The target was a pentatricopeptide repeat-containing protein from Fagaceae.

Target sequence: MQACGQLPDPQTYAILLDGLCKNKKIGEAMTLFQEMEDKNLDHNILFYNILMDSMCNAGELTTAREIFNSLLEKGLQPDVRTYTIMIKGFCKEGLIDEASELLEKMDGNHFSPDDRTYNTIIQGLLQQNETAKAMELIKIMVDKGFSANATTASMLVDLLSANPGDKALQELLHY

Starting nanobody, numbered sequentially along the chain: DVQLQASGGGSVQAGGSLRLSCVASQNVLSSYNVGWYRQVPGSQRERVALILFSYPVYAGSVEGRFTISRDNAKNSIYLQMNNLKPEDSAVYYCRARAGQIYWGQGTQVTVSS

Co-folded model of the target and the binder:
């Protein structure tokens, strides 16, 4: 009779990490991640994206930056979600220049920004009342063949309703 | 060659305090995963406190009593241990994960009743 032991698959670890993070049990999530690292089970960008997103949502941007910066040392390549998570984190903290700089780096690192990436930074700009920058980036997004998603469109409609005489917002409707 | 040197151990009465220090010969204590483990004879080393991606993580038995800190300018990490208990008696080791795992030589902490 063969004895069979199996480690949880990557999706099971991702669910556990994400669940702990969403229930604000960050210490327990980090403890689980430490145990995974000790067993060499941490070689998956998905786990790092979960941790980074959790840190950004919790206002721990410094921690999120360190996770992002550690990826090269660990032999992991950031993906489109990785960059988009960090851009969202920068925007949430009002660090608009850093978000824009990261968007440009993303393009130069074999990862073309997609409609999710553009909509994320545009939404962040609108939430931070950087309306002029948001409109400029919408034009760039449309020129690249992408469009505002439902959330972005709703935010623009709300802004126009609150500012019906805003020529810049009205001009955007024709773009 | 990387060397981690832990110090600050000693003997103290229960309820007392100690501060451990660990200094590295190279810049490995600025890594994403650094901290302190302890070992009682006949047992495996156990985690006490880590800085993991700048987030402090503590063993449940020491939370609220111990505080880990790092000084990158001095290439050092510290463990402030307050309200010490006899069960905290162990050899304390610093560890850094920087491409590979580096261990210090350890420093003895003895807490008497």
């Amino acid at each position: 009779m063969q004895a069979c032991g199996q480690l949880p698959d990557p999706q099971t670890y991702a669910i556990l990490l994400d669940g702990l993070c969403k229930n604000k049990k960050i210490g327990e999530a980090m403890t689980l991640f430490q145990e995974m690292e000790d067993k060499n089970l941490d070689h998956n960008i998905l786990f790092y994206n979960i941790l980074m997103d959790s840190m950004c949502n919790a206002g721990e941007l410094t921690t999120a930056r360190e996770i992002f910066n550690s990826l090269l040392e660990k032999g992991l390549q950031p993906d489109v979600r990785t960059y988009t998570i960090m851009i969202k984190g920068f925007c949430k903290e009002g660090l608009i220049d850093e978000a824009s700089e990261l968007l440009e780096k993303m393009d130069g690192n074999h990862f073309s920004p997609d409609d999710r990436t553009y909509n994320t930074i545009i939404q962040g700009l609108l939430q931070q009342n950087e309306t002029a920058k948001a409109m400029e980036l919408i034009k760039i997004m449309v020129d690249k063949g992408f469009s505002a998603n439902a959330t972005t469109a709703s935010m623009l409609v709300d802004l126009l309703s609150a500012n019906p005489g805003d020529k810049a917002l009205q001009e955007l409707l024709h773009y | 060659d990387v060397q981690l040197q832990a110090s600050g151990g000693g003997s103290v009465q229960a309820g007392g305090s100690l501060r451990l220090s660990c200094v590295a010969s190279q810049n490995v204590l600025s890594s994403y995963n650094v901290g302190w483990y302890r070992q009682v004879p006949g047992s495996q080393r156990e985690r006490v406190a880590l800085i993991l991606f700048s987030y402090p993580v503590y063993a449940g038995s020491v939370e609220g009593r111990f505080t880990i800190s790092r000084d990158n300018a001095k290439n050092s990490i510290y463990l402030q241990m307050n309200n010490l208990k006899p069960e905290d008696s162990a050899v304390y080791y610093c560890r850094a994960r920087a491409g590979q795992i580096y261990w210090g030589q350890g420093t003895q902490v003895t807490v008497s009743s």

All structures and effects on binding described here were computed, and none was measured.

The first variant put glycine in place of the nanobody's Ser31, tryptophan in place of Tyr32 and serine in place of Gly99. It was predicted to diminish binding sharply. Tyr32 had hydrogen-bonded to the target's Glu37 and Lys74, and the Gly99 backbone to Glu73, which Ser31 only grazed. The variant could not be placed reliably on the target, leaving the cause unresolved.

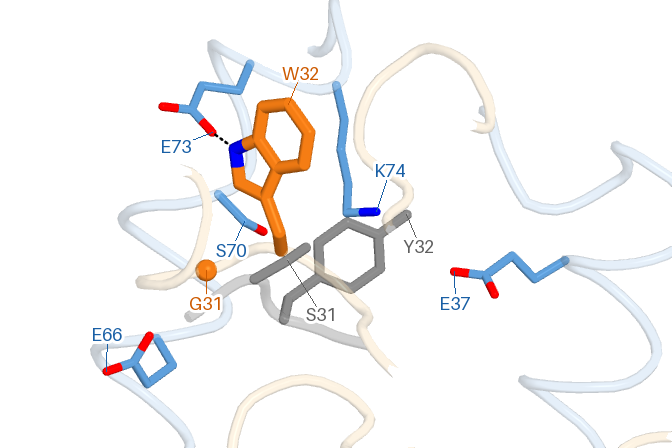
Tryptophan 32 and glycine 31 near the target's Glu37, Glu73 and Lys74, with old side chains gray, new ones orange and target residues blue. These views use one predicted model apiece and draw its polar contacts as dashes; the text follows the consensus of the predictions, so the two can differ.

Arginine in place of Leu52, isoleucine in place of Arg97 and alanine in place of Gly99 ranked far lower than the starting baseline, with no dependable binding geometry. Leu52 had rested against the target's Met30, and Arg97 had formed salt bridges with its Glu37 and Asp38. Adding charge at a greasy contact and removing it beside acids could both have been costly.

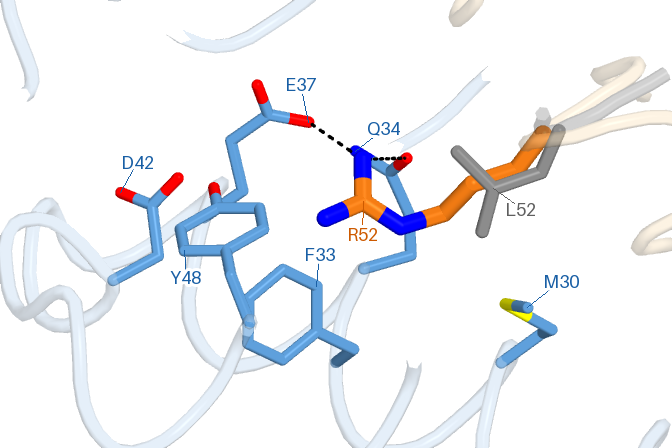
Arginine at position 52, with the target's Met30, Phe33 and Gln34.

With proline in place of Phe53 and tryptophan in place of Tyr55, predicted binding fell steeply and the docking became uncertain. Phe53 had touched the target's Phe33 and Ile67, and Tyr55 its Ile26, Gly27 and Met30, so both mutations altered CDR2's fit to a hydrophobic patch.

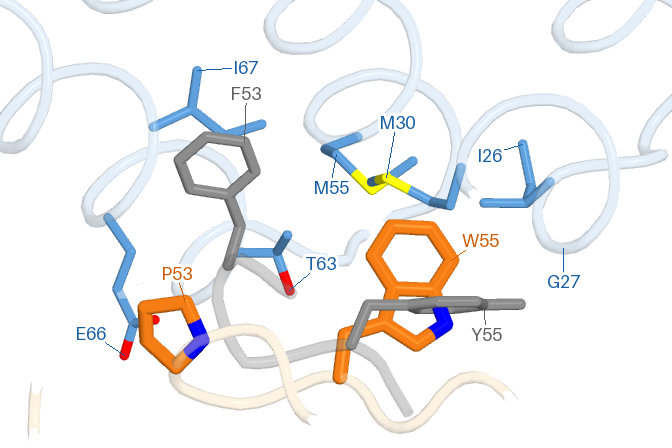
Proline 53 and tryptophan 55 overlaid on the baseline pose, near the target's Ile26, Met30 and Ile67.

Alanine in place of Val57 and lysine in place of Arg97 were predicted to boost binding, and became part of the baseline. Ala57 settled against the target's Gly27, while Lys97 only brushed Glu37 and Asp38. Phe53 left the target's Phe33, but the framework residues Tyr37 and Arg47 gained hydrogen bonds to its Gln34. A shift of the whole nanobody may have outweighed the lost salt bridges.

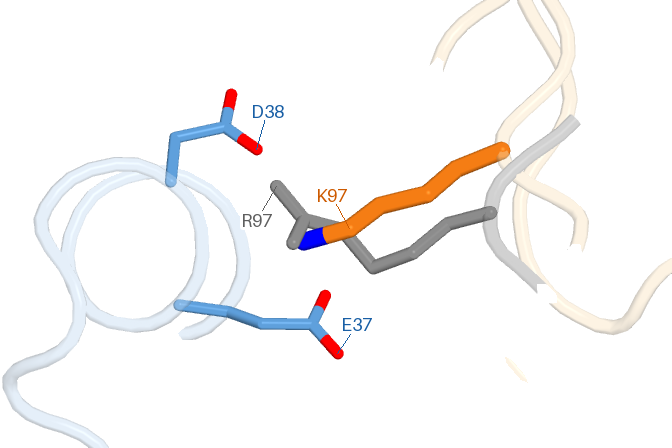
Lysine at position 97, with the target's Glu37 and Asp38.

A variant with aspartate in place of Tyr32, phenylalanine in place of Tyr55 and proline in place of Ala57 ranked lower. Asp32 formed a salt bridge with the target's Lys74 but lay near Glu37, a likely source of repulsion. Phe55 exchanged the target's Glu60 for Met55, and Pro57 made only faint contact. Their separate effects were unknown.

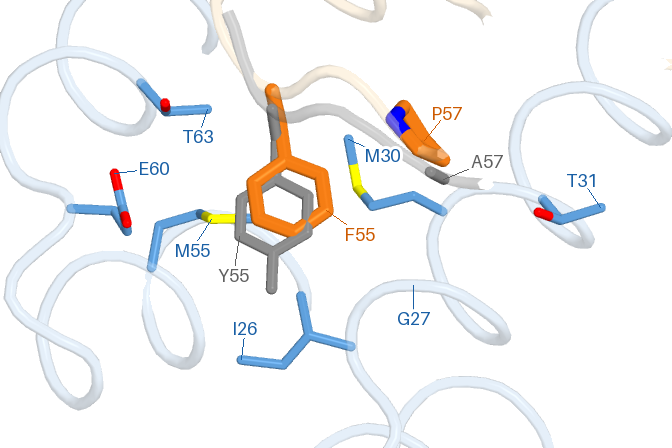
Phenylalanine 55 and proline 57, with the target's Ile26, Gly27, Met30 and Glu60.

Isoleucine in place of Tyr32, glycine in place of Ser54 and alanine in place of Lys97 ranked much lower and yielded no trustworthy complex. Together they removed the hydroxyls that had bonded to the target's Glu37, Lys74 and Glu66, along with a positive charge near its acids.

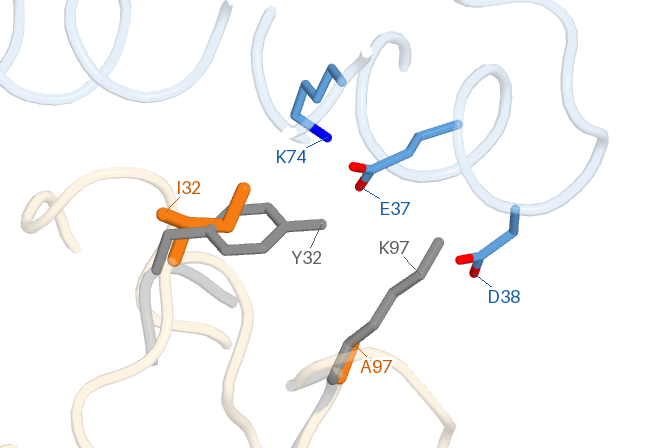
Isoleucine 32 and alanine 97 overlaid on the baseline pose, with the target's Glu37, Asp38 and Lys74.

Aspartate in place of Ser54, with valine in place of Ala57, was predicted to diminish binding. Val57 leaned on the target's Thr31, while Asp54 lost serine's hydrogen bond to Glu66. Replacing a donor with a negative charge beside a glutamate was the likelier problem.

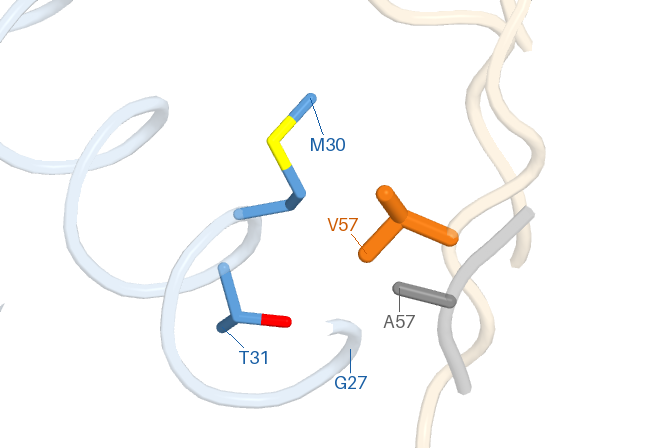
Valine at position 57, with the target's Gly27, Met30 and Thr31.

Leucine in place of Tyr32 and aspartate in place of Tyr55 ranked far lower, and the nanobody's placement was unreliable. Leucine could not reproduce the hydrogen bonds to the target's Glu37 and Lys74. Aspartate brought negative charge to a site lined by its Ile26, Met30 and Glu60.

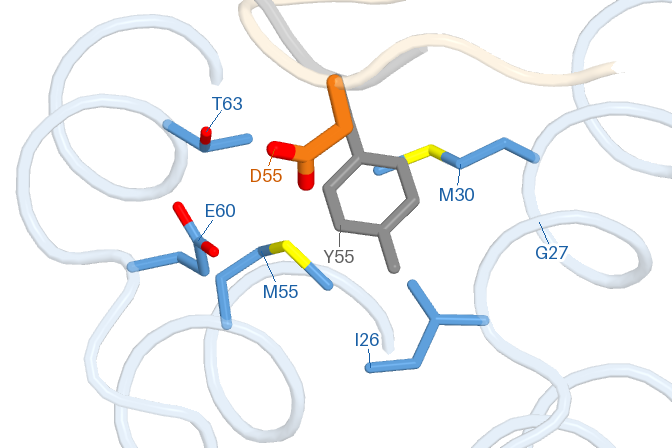
Aspartate 55 overlaid on the baseline pose, with the target's Ile26, Met30 and Glu60.

Tryptophan in place of Phe53 was predicted to boost binding and was carried forward. Phenylalanine had lain against the target's Glu66, Ile67 and Ser70, with a backbone hydrogen bond to Thr63. Tryptophan gave up that bond but reached Phe33, Tyr48 and Leu51 and hydrogen-bonded to Ser70. The larger ring apparently filled the hydrophobic pocket better while supplying a donor at its rim.

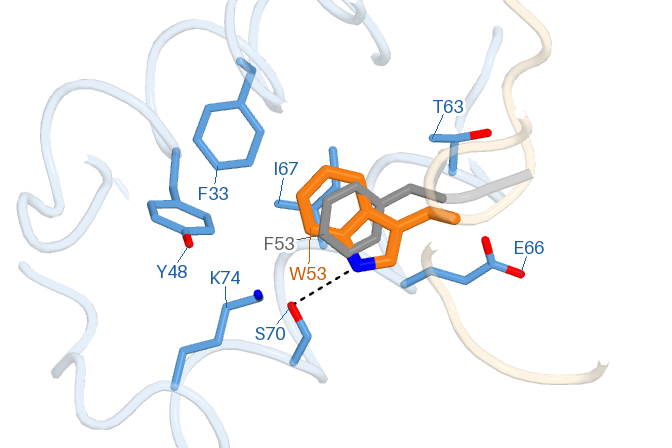
Tryptophan at position 53, with the target's Phe33, Tyr48, Ile67 and Ser70.

Glutamine in place of Tyr32, methionine in place of Leu52 and valine in place of Ala57 ranked higher, giving a new baseline. Gln32 kept the hydrogen bond to the target's Glu37 but lost Lys74. Met52 spanned the target's Met30 and Gln34, and Val57 and Trp53 also reached Met30. The nanobody's Asn33 gained a bond to Asp38 as Lys97 lost a salt bridge there. Closer packing around Met30 plausibly helped, though no mutation could be credited alone.

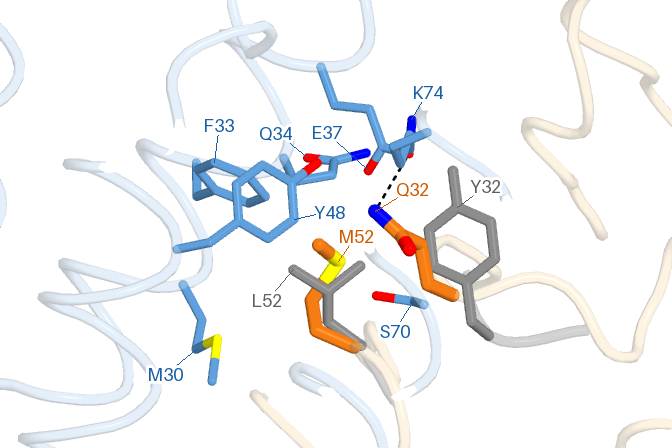
Glutamine 32 and methionine 52, with the target's Met30, Gln34 and Glu37.

Predicted binding diminished with isoleucine in place of Tyr55. The new side chain kept the target's Met30 and Met55 and added Thr63, but lost Ile26 and Glu60. It seemed too short to cover the same surface as the ring.

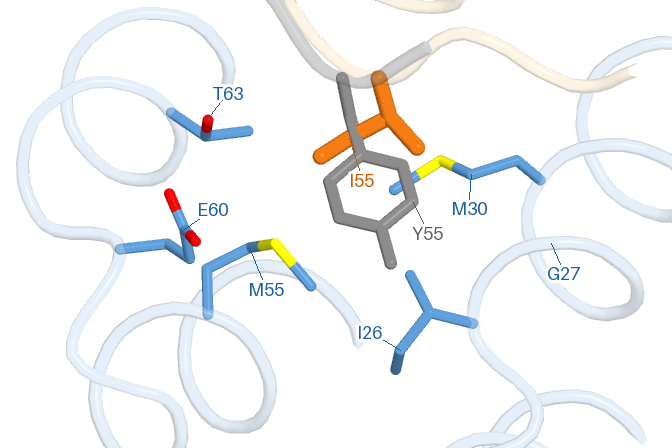
Isoleucine at position 55, with the target's Ile26, Met30, Met55 and Glu60.

Aspartate in place of Asn33, asparagine in place of Tyr55 and glutamine in place of Arg95 ranked far lower, without a credible docked structure. Asn33 had bonded to the target's Gln34, Glu37 and Asp38, and Arg95 had paired with Asp38. The variant thus faced these acids with a more negative surface, besides losing the ring at 55.

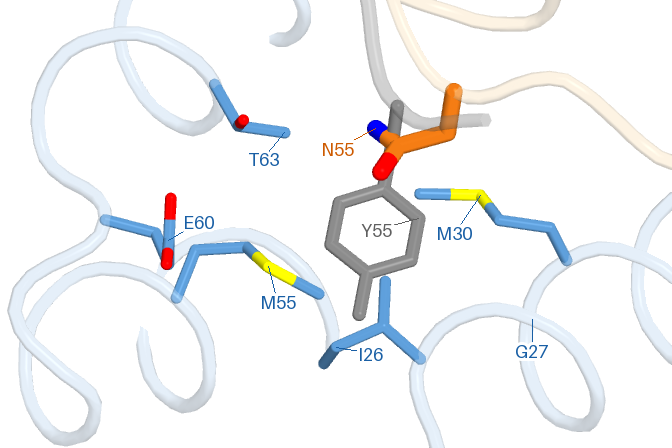
Asparagine at position 55, with the target's Ile26, Met30 and Met55.

Threonine in place of Tyr55 ranked lower. Of tyrosine's partners on the target, it retained only Met30, and the nearby Val57 lost its own contact with that methionine. A small polar side chain probably left the patch underfilled.

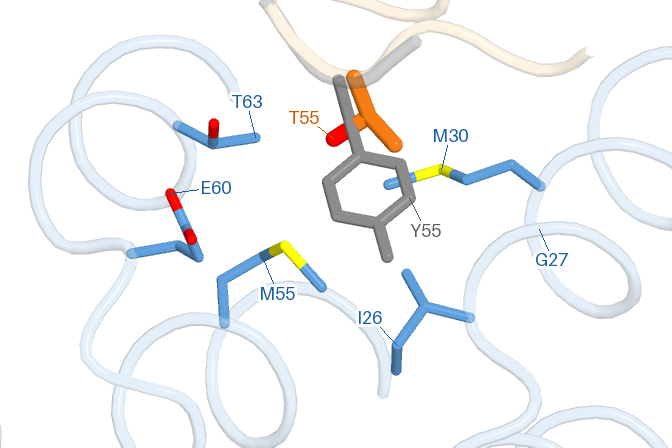
Threonine at position 55, with the target's Ile26, Met30 and Glu60.

Threonine in place of Asn33 left predicted binding about the same and was not kept. Thr33 still hydrogen-bonded to the target's Glu37 but no longer to Gln34 or Asp38, suggesting that asparagine's fuller network was dispensable.

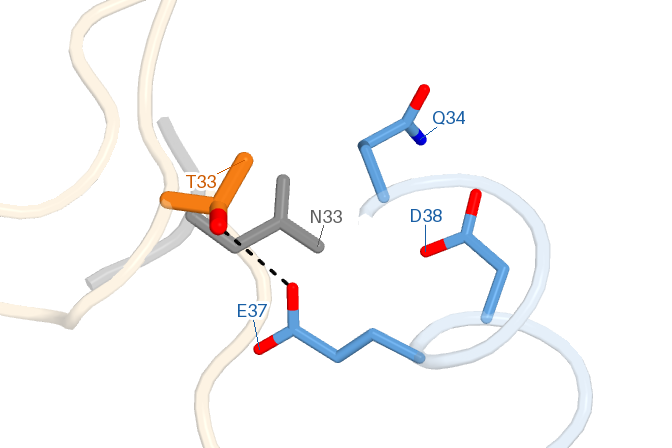
Threonine at position 33, with the target's Gln34, Glu37 and Asp38.

The combination of arginine in place of Leu50 and serine in place of Tyr55 was predicted to diminish binding greatly, and its orientation on the target was unclear. Leu50 had sat against the target's Gln34, where a long charged chain may have fitted poorly, and serine offered little to Ile26 or Met30.

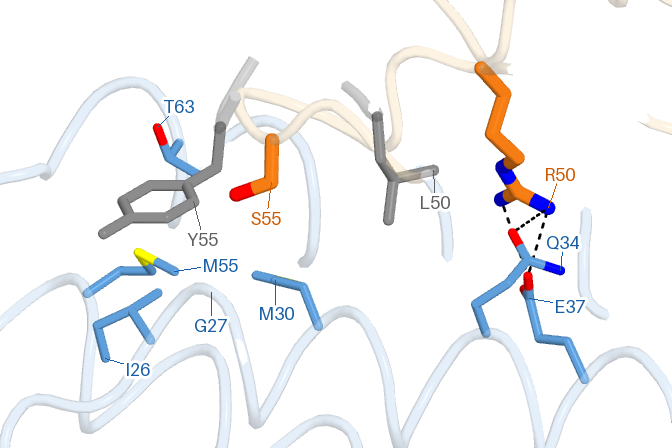
Serine 55 and arginine 50, with the target's Ile26, Met30 and Gln34.

Leucine in place of Tyr55 ranked lower. It touched the target's Met30 and Met55 but, like isoleucine, missed Ile26 and Glu60. Hydrophobic character apparently did not make up for tyrosine's reach.

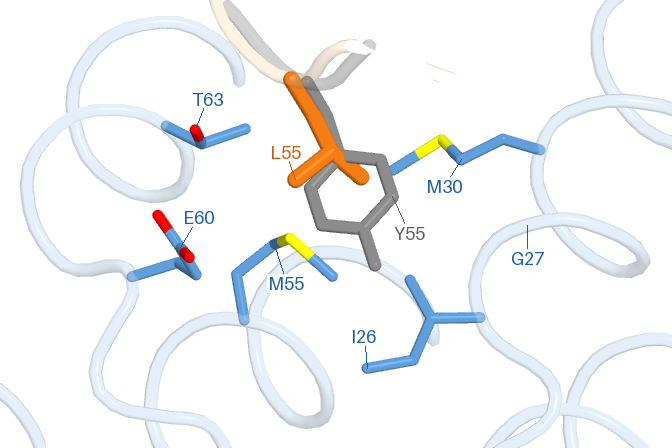
Leucine at position 55, with the target's Ile26, Met30, Met55 and Glu60.

Glutamate in place of Arg95 caused a large drop in predicted binding. The salt bridge to the target's Asp38 disappeared, Glu95 found no lasting partner, and the nanobody's Asn33 also lost its bond to Asp38. Lys97 paired with that acid instead, but this apparently could not offset the charge reversal.

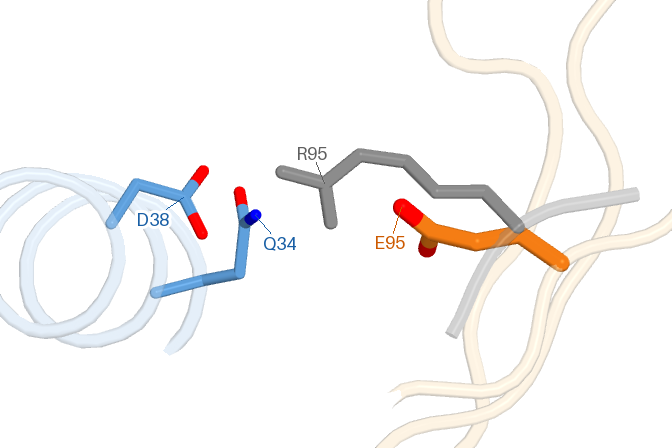
Glutamate at position 95, with the target's Gln34 and Asp38.

Tyrosine in place of Gln32 ranked about level, so the baseline stood. Tyr32 bonded to the target's Glu37 and regained Lys74, while the nanobody's Asn33 lost its bond to Asp38. Glutamine was therefore unlikely to explain the earlier gain from the triple mutation.

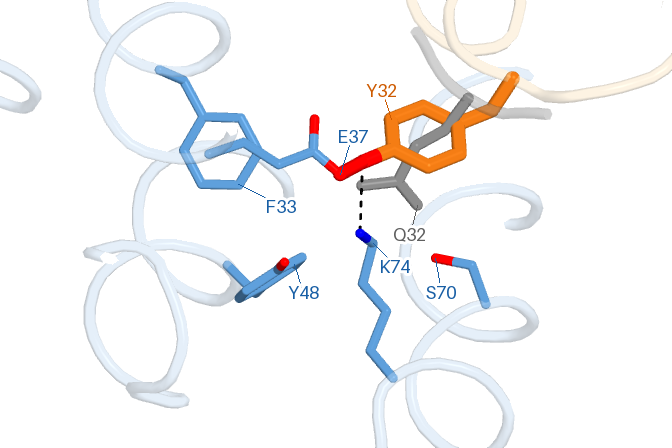
Tyrosine at position 32, with the target's Glu37 and Lys74.

The best design ranked far higher than the start and had a confidently predicted interface. It carried glutamine in place of Tyr32, methionine in place of Leu52, tryptophan in place of Phe53 and lysine in place of Arg97, with position 57 back at valine.

Final sequence: DVQLQASGGGSVQAGGSLRLSCVASQNVLSSQNVGWYRQVPGSQRERVALIMWSYPVYAGSVEGRFTISRDNAKNSIYLQMNNLKPEDSAVYYCRAKAGQIYWGQGTQVTVSS

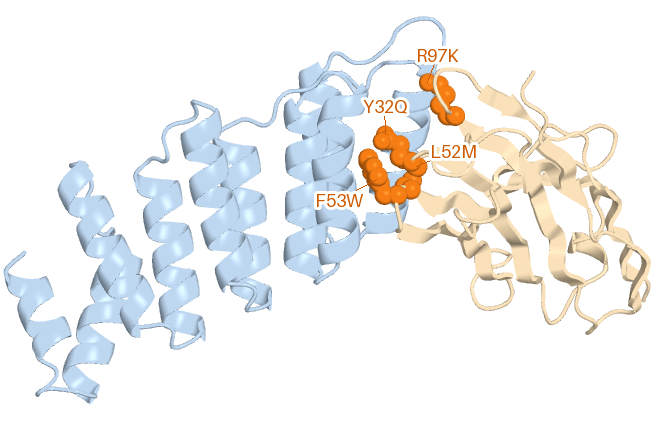
The final complex, with the target pale blue, the nanobody pale orange and side chains that differ from the start as orange spheres.

The predictions favored a CDR2 that covered the target's hydrophobic helical surface. Tryptophan suited nanobody position 53, in the pocket of the target's Phe33, Tyr48, Leu51 and Ile67, and tyrosine suited 55, spanning its Ile26, Met30, Met55 and Glu60. The nanobody's Met52 and Val57 added contact with Met30, while Ser54 bonded to the target's Glu66 and framework Tyr37 and Arg47 to its Gln34.

Facing the target's Glu37 and Asp38, the predictions favored arginine at 95 and neutral hydrogen-bond donors nearby: glutamine or tyrosine at 32, and asparagine or threonine at 33. Lysine served at 97. The clearest things to avoid were a shorter, nonaromatic side chain at 55 and an acid at 95. Acids at 32, 33 and 54 also appeared only in lower-ranked variants, though always alongside other mutations.